How does a binder grip a surface where acidic and basic side chains sit among small hydrophobic patches and exposed backbone? That is the problem posed by this set of strands and loops on the RNA-binding protein Hfq from Athalassotoga saccharophila.

The target sequence: MSVQDGMLGILKDKKIEVRVYLVNGVHVDGIVKAFDQYVVFVDDGKQQSIIYKHAISTITPSLMLSLSPDMDKS

The starting nanobody: QVQLVESGGSLVQPGGSLRLSCAASGRTSSINAMGWFRQAPGKEREFVAAINLDGGRTNYADSAKGRFTLSRDNTKNTVYLQMNSLKPDDTAVYYCAARGSSFLNVEDSFYDYWGQGTQVTVSS

Predicted structure:
Amino acid sequence: MSVQDGMLGILKDKKIEVRVYLVNGVHVDGIVKAFDQYVVFVDDGKQQSIIYKHAISTITPSLMLSLSPDMDKS
Amino acid sequence: QVQLVESGGSLVQPGGSLRLSCAASGRTSSINAMGWFRQAPGKEREFVAAINLDGGRTNYADSAKGRFTLSRDNTKNTVYLQMNSLKPDDTAVYYCAARGSSFLNVEDSFYDYWGQGTQVTVSS
Repeated sequence: MSVQDGMLGILKDKKIEVRVYLVNGVHVDGIVKAFDQYVVFVDDGKQQSIIYKHAISTITPSLMLSLSPDMDKS
Repeated sequence: QVQLVESGGSLVQPGGSLRLSCAASGRTSSINAMGWFRQAPGKEREFVAAINLDGGRTNYADSAKGRFTLSRDNTKNTVYLQMNSLKPDDTAVYYCAARGSSFLNVEDSFYDYWGQGTQVTVSS
């Protein structure tokens, strides 16, 4: 499993709000609801966005992610 | 695009009360949450409270619970922070903040619009 899919899975499962920075200089905030090889589906409670992965520059989580399963209890 | 203007900061004695106001103008249809952060001298800016403008749901920092009440007016363009039982530790510059998302995130980096700040001083 790629690091990208692993991290997106954690963000989706824990419902961690993220800021998705796009290559065109704008951002989209919200919860990752779903993703696949090509897109990430983000919902901010009012607006839903399907974001093509190739348009993403950076995803910033609102909380620090843990890559260790034993640390997800914190 | 959105301008926030705070008012109501003042000098008060311990145990006193203040009501802070924040008026939003400009493209106010683009914001869905507003809140308050504060920064005391020598400290990091910290979350105080936030409100969802549509549903009125609130989130309070532990330091604010039971003493502070956040509300909004009928137009959803102005929010009020009623601060009761004020303590010297509440002395800070209070900043109004707003964001497009409806989530009441406690991280200041997730708020896109900010006011100039209003000074609250609690001193005997």

Nothing here has been assayed: all structures and effects on binding are a model's predictions. Numbering runs sequentially along each chain, without an antibody scheme. Each design modifies the best one so far, called the template.

## Design 1: N32->W

Q: The binder's N32, in CDR1, rests against target K46. How does binding shift, if at all, with N32->W?

A: It is predicted to shift downward. No reliable pose emerges, perhaps because tryptophan is too bulky here.

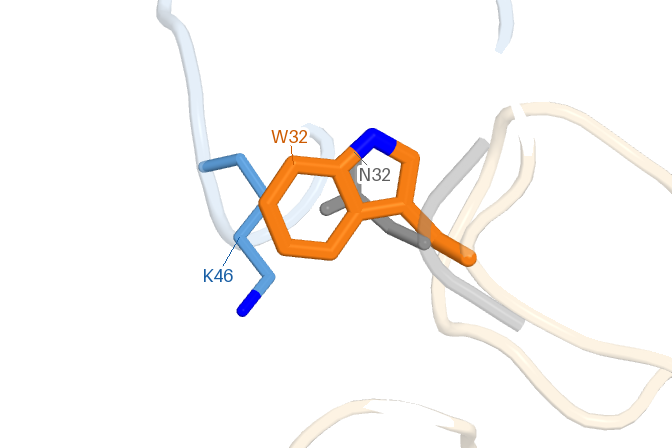
N32->W beside target K46, with the old side chain gray, the new one orange and target residues blue. Each close-up shows one of several predicted models, with close polar atoms joined by dashes; the description keeps to bonds found in a majority of the models.

## Design 2: F110->Y

Q: F110, in CDR3, nestles among target E17, V18, R19, P61 and S62, and its backbone hydrogen-bonds to R19. After F110->Y, how well does the nanobody bind?

A: Probably less well, the model says, and its placement is uncertain. This snug site may not accommodate an added hydroxyl.

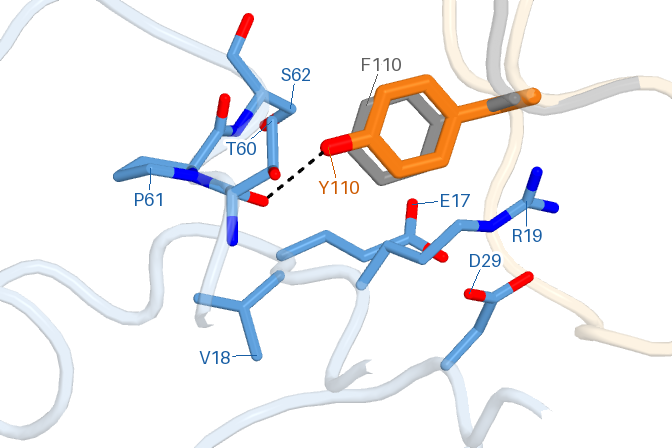
F110->Y among target V18, R19, P61 and S62.

## Design 3: S102->A

Q: S102, in CDR3, hydrogen-bonds to the backbone of target D44. Which way does binding move with S102->A?

A: Upward, by prediction, making this the template. A102 forms a backbone-to-backbone hydrogen bond with D44 and touches target G45. A methyl group seems to suit this close approach better than a hydroxyl-bearing side chain.

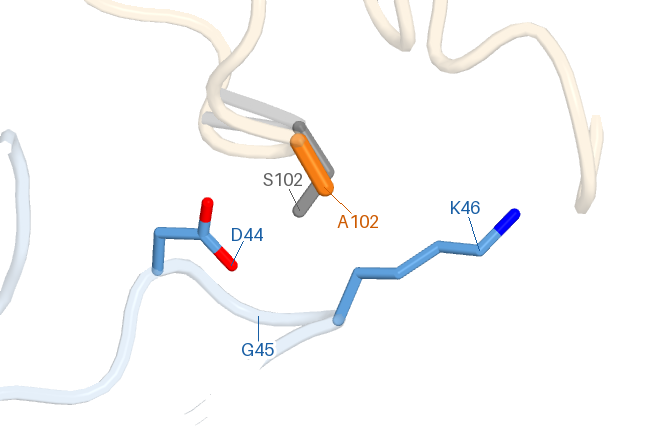
S102->A beside target D44, G45 and K46.

## Design 4: R99->S

Q: R99, in CDR3, forms salt bridges with target E17 and D29. Does R99->S shift binding?

A: Predicted binding falls sharply, with no dependable pose. Short, neutral serine presumably leaves both acids without their partner.

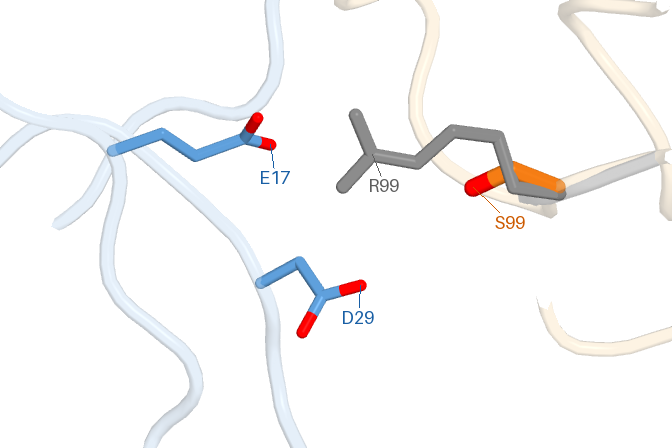
R99->S overlaid on the earlier pose, with target E17 and D29.

## Design 5: N32->V

Q: The binder's N32 still contacts target K46. How well does the N32->V variant bind?

A: Less well than the template, by prediction. Valine also touches K46, so the contacts don't explain the loss.

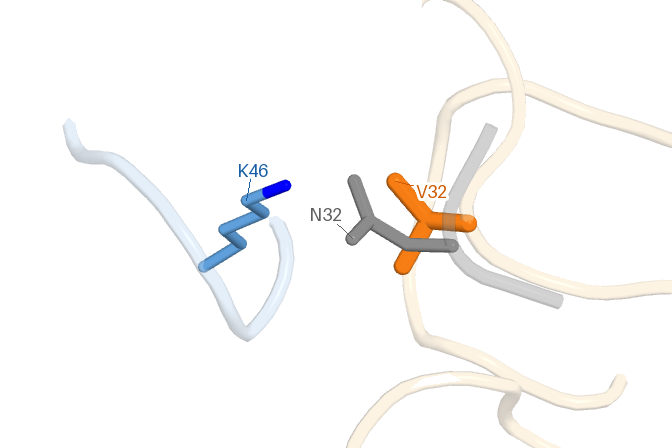
N32->V beside target K46.

## Design 6: R99->H

Q: Where does binding go when R99->H replaces the arginine bridging target E17 and D29?

A: Far downward in the model, which finds no convincing pose. Histidine is shorter and mostly uncharged at neutral pH, so it probably cannot serve both acids.

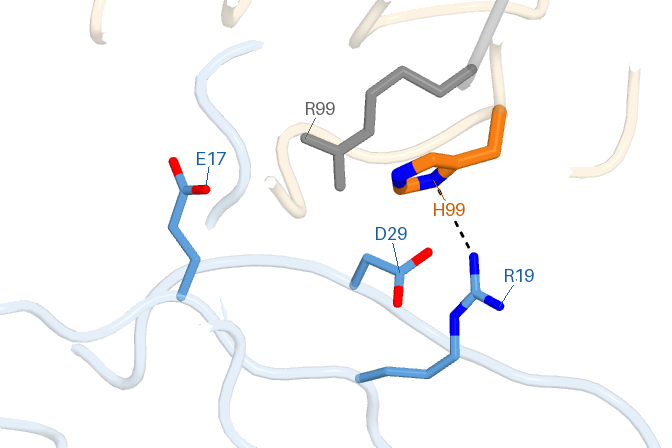
R99->H near target E17, R19 and D29.

## Design 7: D112->E

Q: D112, in CDR3, forms a salt bridge with target R19 and a hydrogen bond with H27, close to the like-charged D29. How does D112->E shift binding?

A: Steeply downward, by prediction, leaving the pose unresolved. The charge is unchanged, but an extra methylene may push the carboxylate past its partners or toward D29.

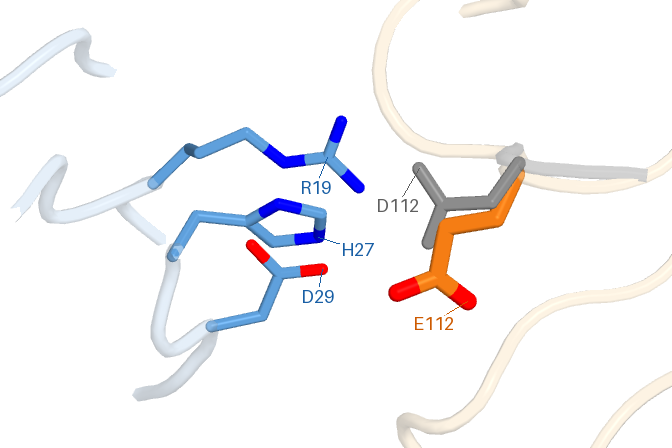
D112->E overlaid on the earlier pose, with target R19, H27 and D29.

## Design 8: I31->W/F103->W

Q: The binder's I31, in CDR1, has no steady target contact, while F103, in CDR3, lies against target E17, I31, D44 and G45. After I31->W/F103->W, how well does it bind?

A: Better, the model predicts, and both substitutions enter the template. W103 keeps those contacts and adds a hydrogen bond to the backbone of target D43, while W31 finds no lasting partner. That points to W103, though this design cannot separate the two.

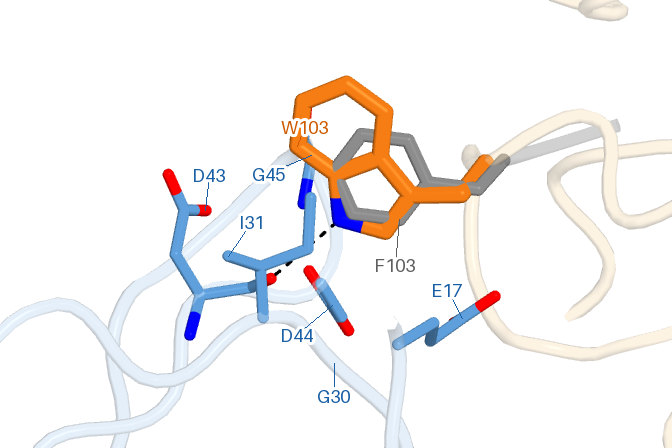
F103->W against target E17, I31, D43, D44 and G45.

## Design 9: N105->W

Q: N105, in CDR3, hydrogen-bonds to target E17. Which direction does binding take with N105->W?

A: Computed binding drops a long way, and no pose is trustworthy. The large ring may both break that bond and crowd the loop.

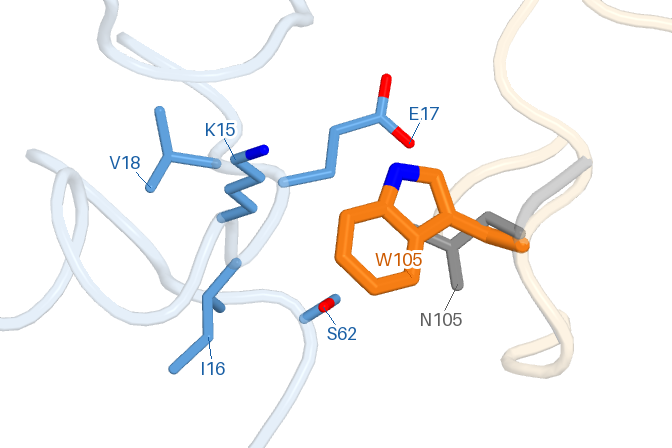
N105->W overlaid on the earlier pose, near target E17 and S62.

## Design 10: R99->T/E107->D

Q: In CDR3, R99 pairs with target E17 and D29, and E107 touches target S62. Does binding shift with R99->T/E107->D?

A: It shifts far downward in the model, without a settled pose. Losing arginine could account for this, given the earlier replacements, so the effect of D107 is unknown.

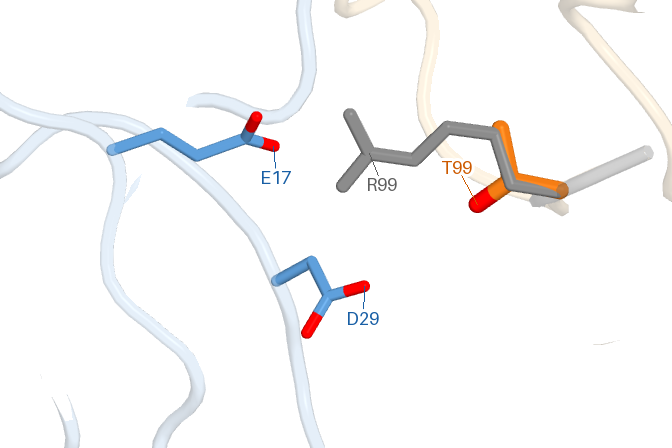
R99->T overlaid on the earlier pose, with target E17 and D29.

## Design 11: W103->F

Q: The binder's W103 covers target E17, I31, D44 and G45 and bonds to the D43 backbone. How well does it bind after W103->F, with W31 retained?

A: Probably less well, according to the model. Phenylalanine keeps the packing but loses the hydrogen bond. This reversal isolates position 103 and supports a contribution from its tryptophan.

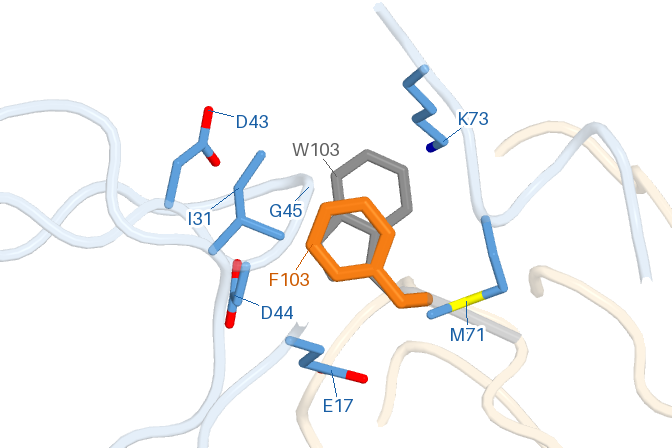
W103->F near target E17, I31 and D43, with the old binder overlaid on the new pose.

## Design 12: W103->S

Q: Which way does binding move when W103->S removes the ring covering target E17, I31, D44 and G45?

A: Sharply downward, by prediction, with no credible pose. Serine is probably too small to cover this patch.

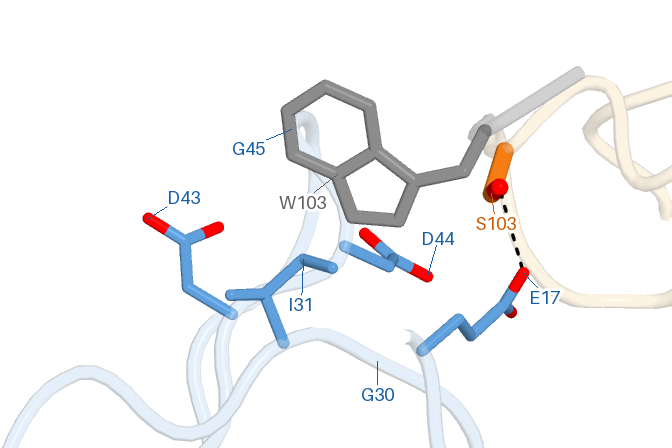
W103->S facing target E17, I31, D44 and G45.

## Design 13: F110->R

Q: The binder's F110 sits against target V18, R19, P61 and their neighbors. What shift follows F110->R?

A: A large predicted drop, with the pose in doubt. Arginine likely sacrifices aromatic packing while bringing positive charge near R19.

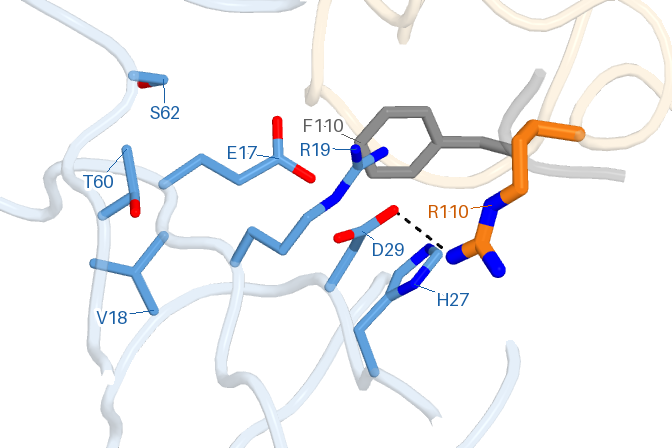
F110->R near target E17, V18, R19 and S62.

## Design 14: W103->R

Q: The target patch under W103 includes acidic E17, D43 and D44. After W103->R, how well does the nanobody bind?

A: Far less well, the model predicts. Arginine keeps the D43 backbone bond and adds a salt bridge with D43, but loses target G45 and approaches target K33. The binder's R99 also ends up near target R19. Repulsion and poorer packing may outweigh the new bridge.

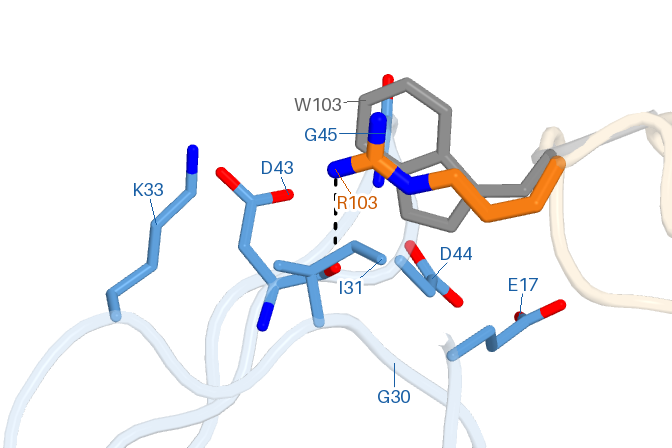
W103->R among target E17, K33, D43 and D44.

## Design 15: E107->F

Q: The binder's E107 leans on target S62. Where does binding move with E107->F?

A: Downward, by prediction. Phenylalanine touches both S62 and target L63, so the contacts offer no clear reason.

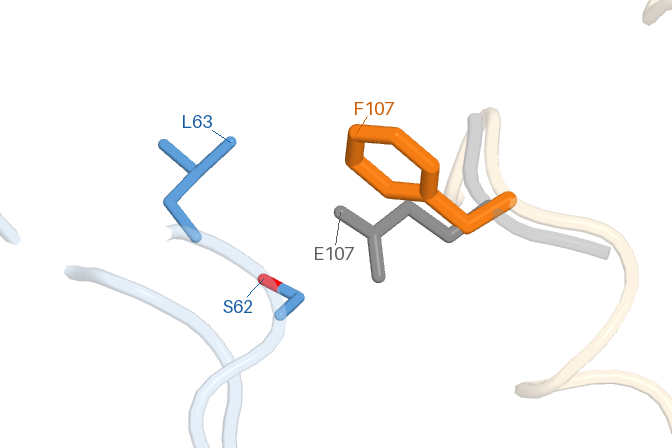
E107->F beside target S62 and L63.

## Design 16: D112->R

Q: The binder's D112 engages target R19 and H27. How does binding shift with D112->R?

A: Modelled binding plunges, and no firm pose is found. Reversing the charge probably turns attraction to R19 into repulsion.

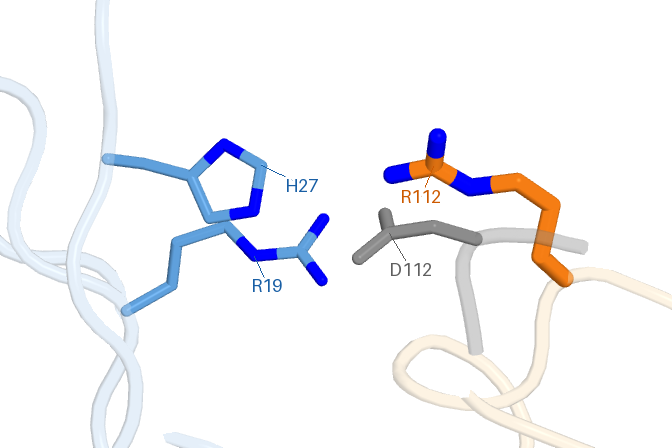
D112->R beside target R19 and H27.

## Design 17: W103->Y

Q: W103 spans target E17, I31, D44 and G45 and bonds to the D43 backbone. How well does the W103->Y variant bind?

A: About as well, by prediction, and the template keeps tryptophan. Tyrosine preserves the packing without the D43 bond, so that bond alone cannot explain why phenylalanine falls short. A larger, partly polar aromatic may be what matters.

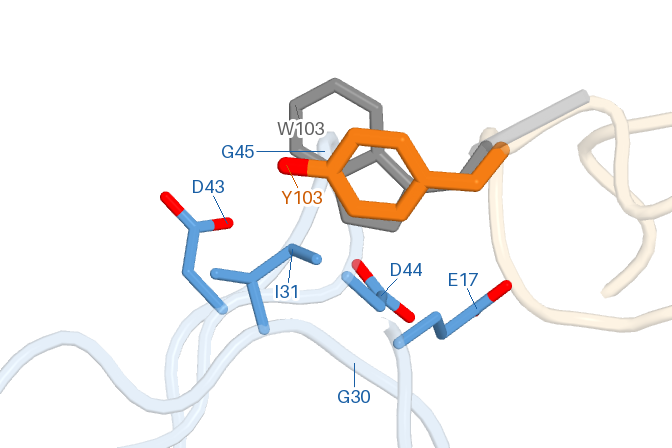
W103->Y against target E17, I31, D43, D44 and G45.

## Design 18: N32->G

Q: Which direction does binding move when N32->G removes the side chain resting on target K46?

A: Upward in the model, and this becomes the template. G32 only grazes K46, which loses its salt bridge with the binder's D54 but gains hydrogen bonds to the backbones of binder S30 and G100. Glycine may give the lysine room to reach them.

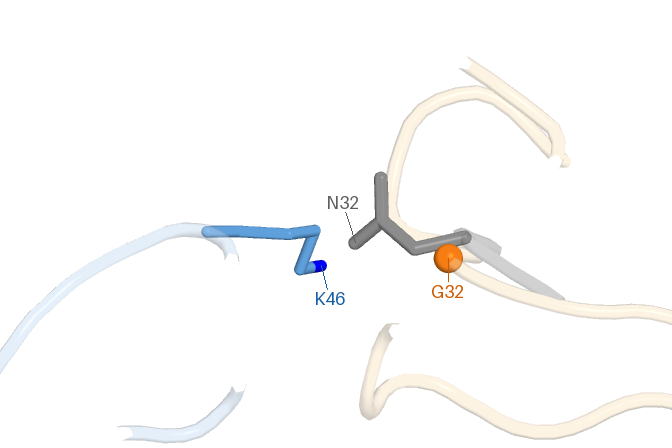
N32->G beside target K46, with the old binder overlaid on the new pose.

## Design 19: G32->D/W103->S

Q: G32 hardly contacts target K46, while W103 covers the patch around target I31. Does G32->D/W103->S shift binding?

A: Far downward, by prediction, with no reliable pose. W103->S was already very costly alone, so the role of D32 cannot be read.

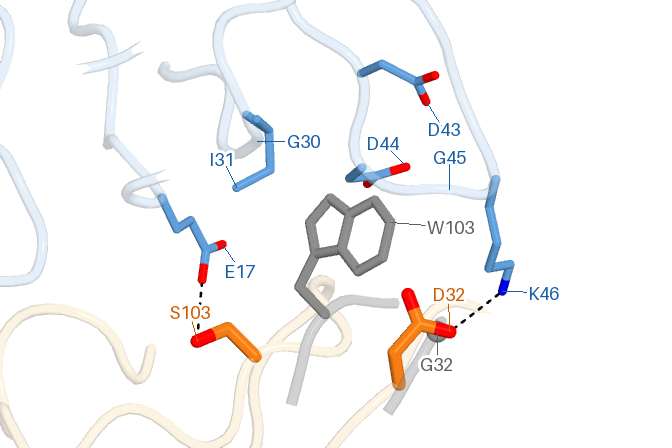
G32->D/W103->S with target E17, I31, D44, G45 and K46.

## What this target wants

The best overall is design 18, carrying I31->W/N32->G/S102->A/F103->W. It is predicted to bind far better than the starting nanobody, with moderate confidence in the modelled interface.

Its sequence: QVQLVESGGSLVQPGGSLRLSCAASGRTSSWGAMGWFRQAPGKEREFVAAINLDGGRTNYADSAKGRFTLSRDNTKNTVYLQMNSLKPDDTAVYYCAARGSAWLNVEDSFYDYWGQGTQVTVSS

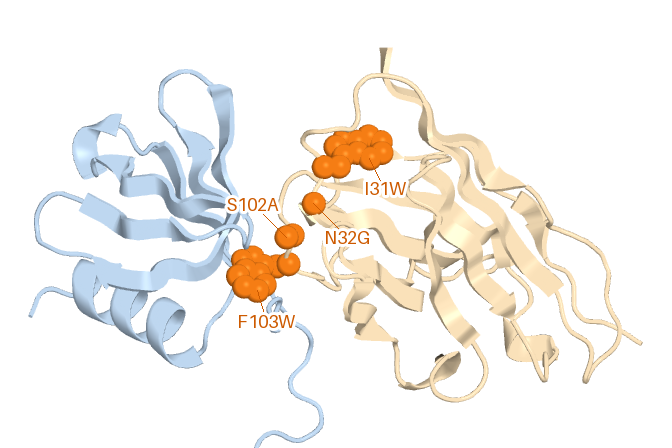
The final complex, with the target pale blue, the binder pale orange and side chains that differ from the start as orange spheres.

The predictions favor an interface carried by CDR3, with precisely placed charges: arginine at 99 for target E17 and D29, and aspartate at 112 for target R19 and H27. Aromatics supply the packing, with phenylalanine at 110 against target V18, R19 and P61, and tryptophan or tyrosine at 103 over target I31 and G45.

Smaller binder residues complete the fit: alanine at 102 against the target backbone, asparagine at 105 bonding to target E17, and glycine at 32 beside target K46. The binder's W31 has no demonstrated benefit of its own.

The predictions argue against bulk at 32 or 105, phenylalanine at 107, serine or arginine at 103, and giving up the charge at 99 or 112. Even the conservative-looking F110->Y and D112->E lower predicted binding, which suggests that side-chain length and shape matter here as well as chemical class.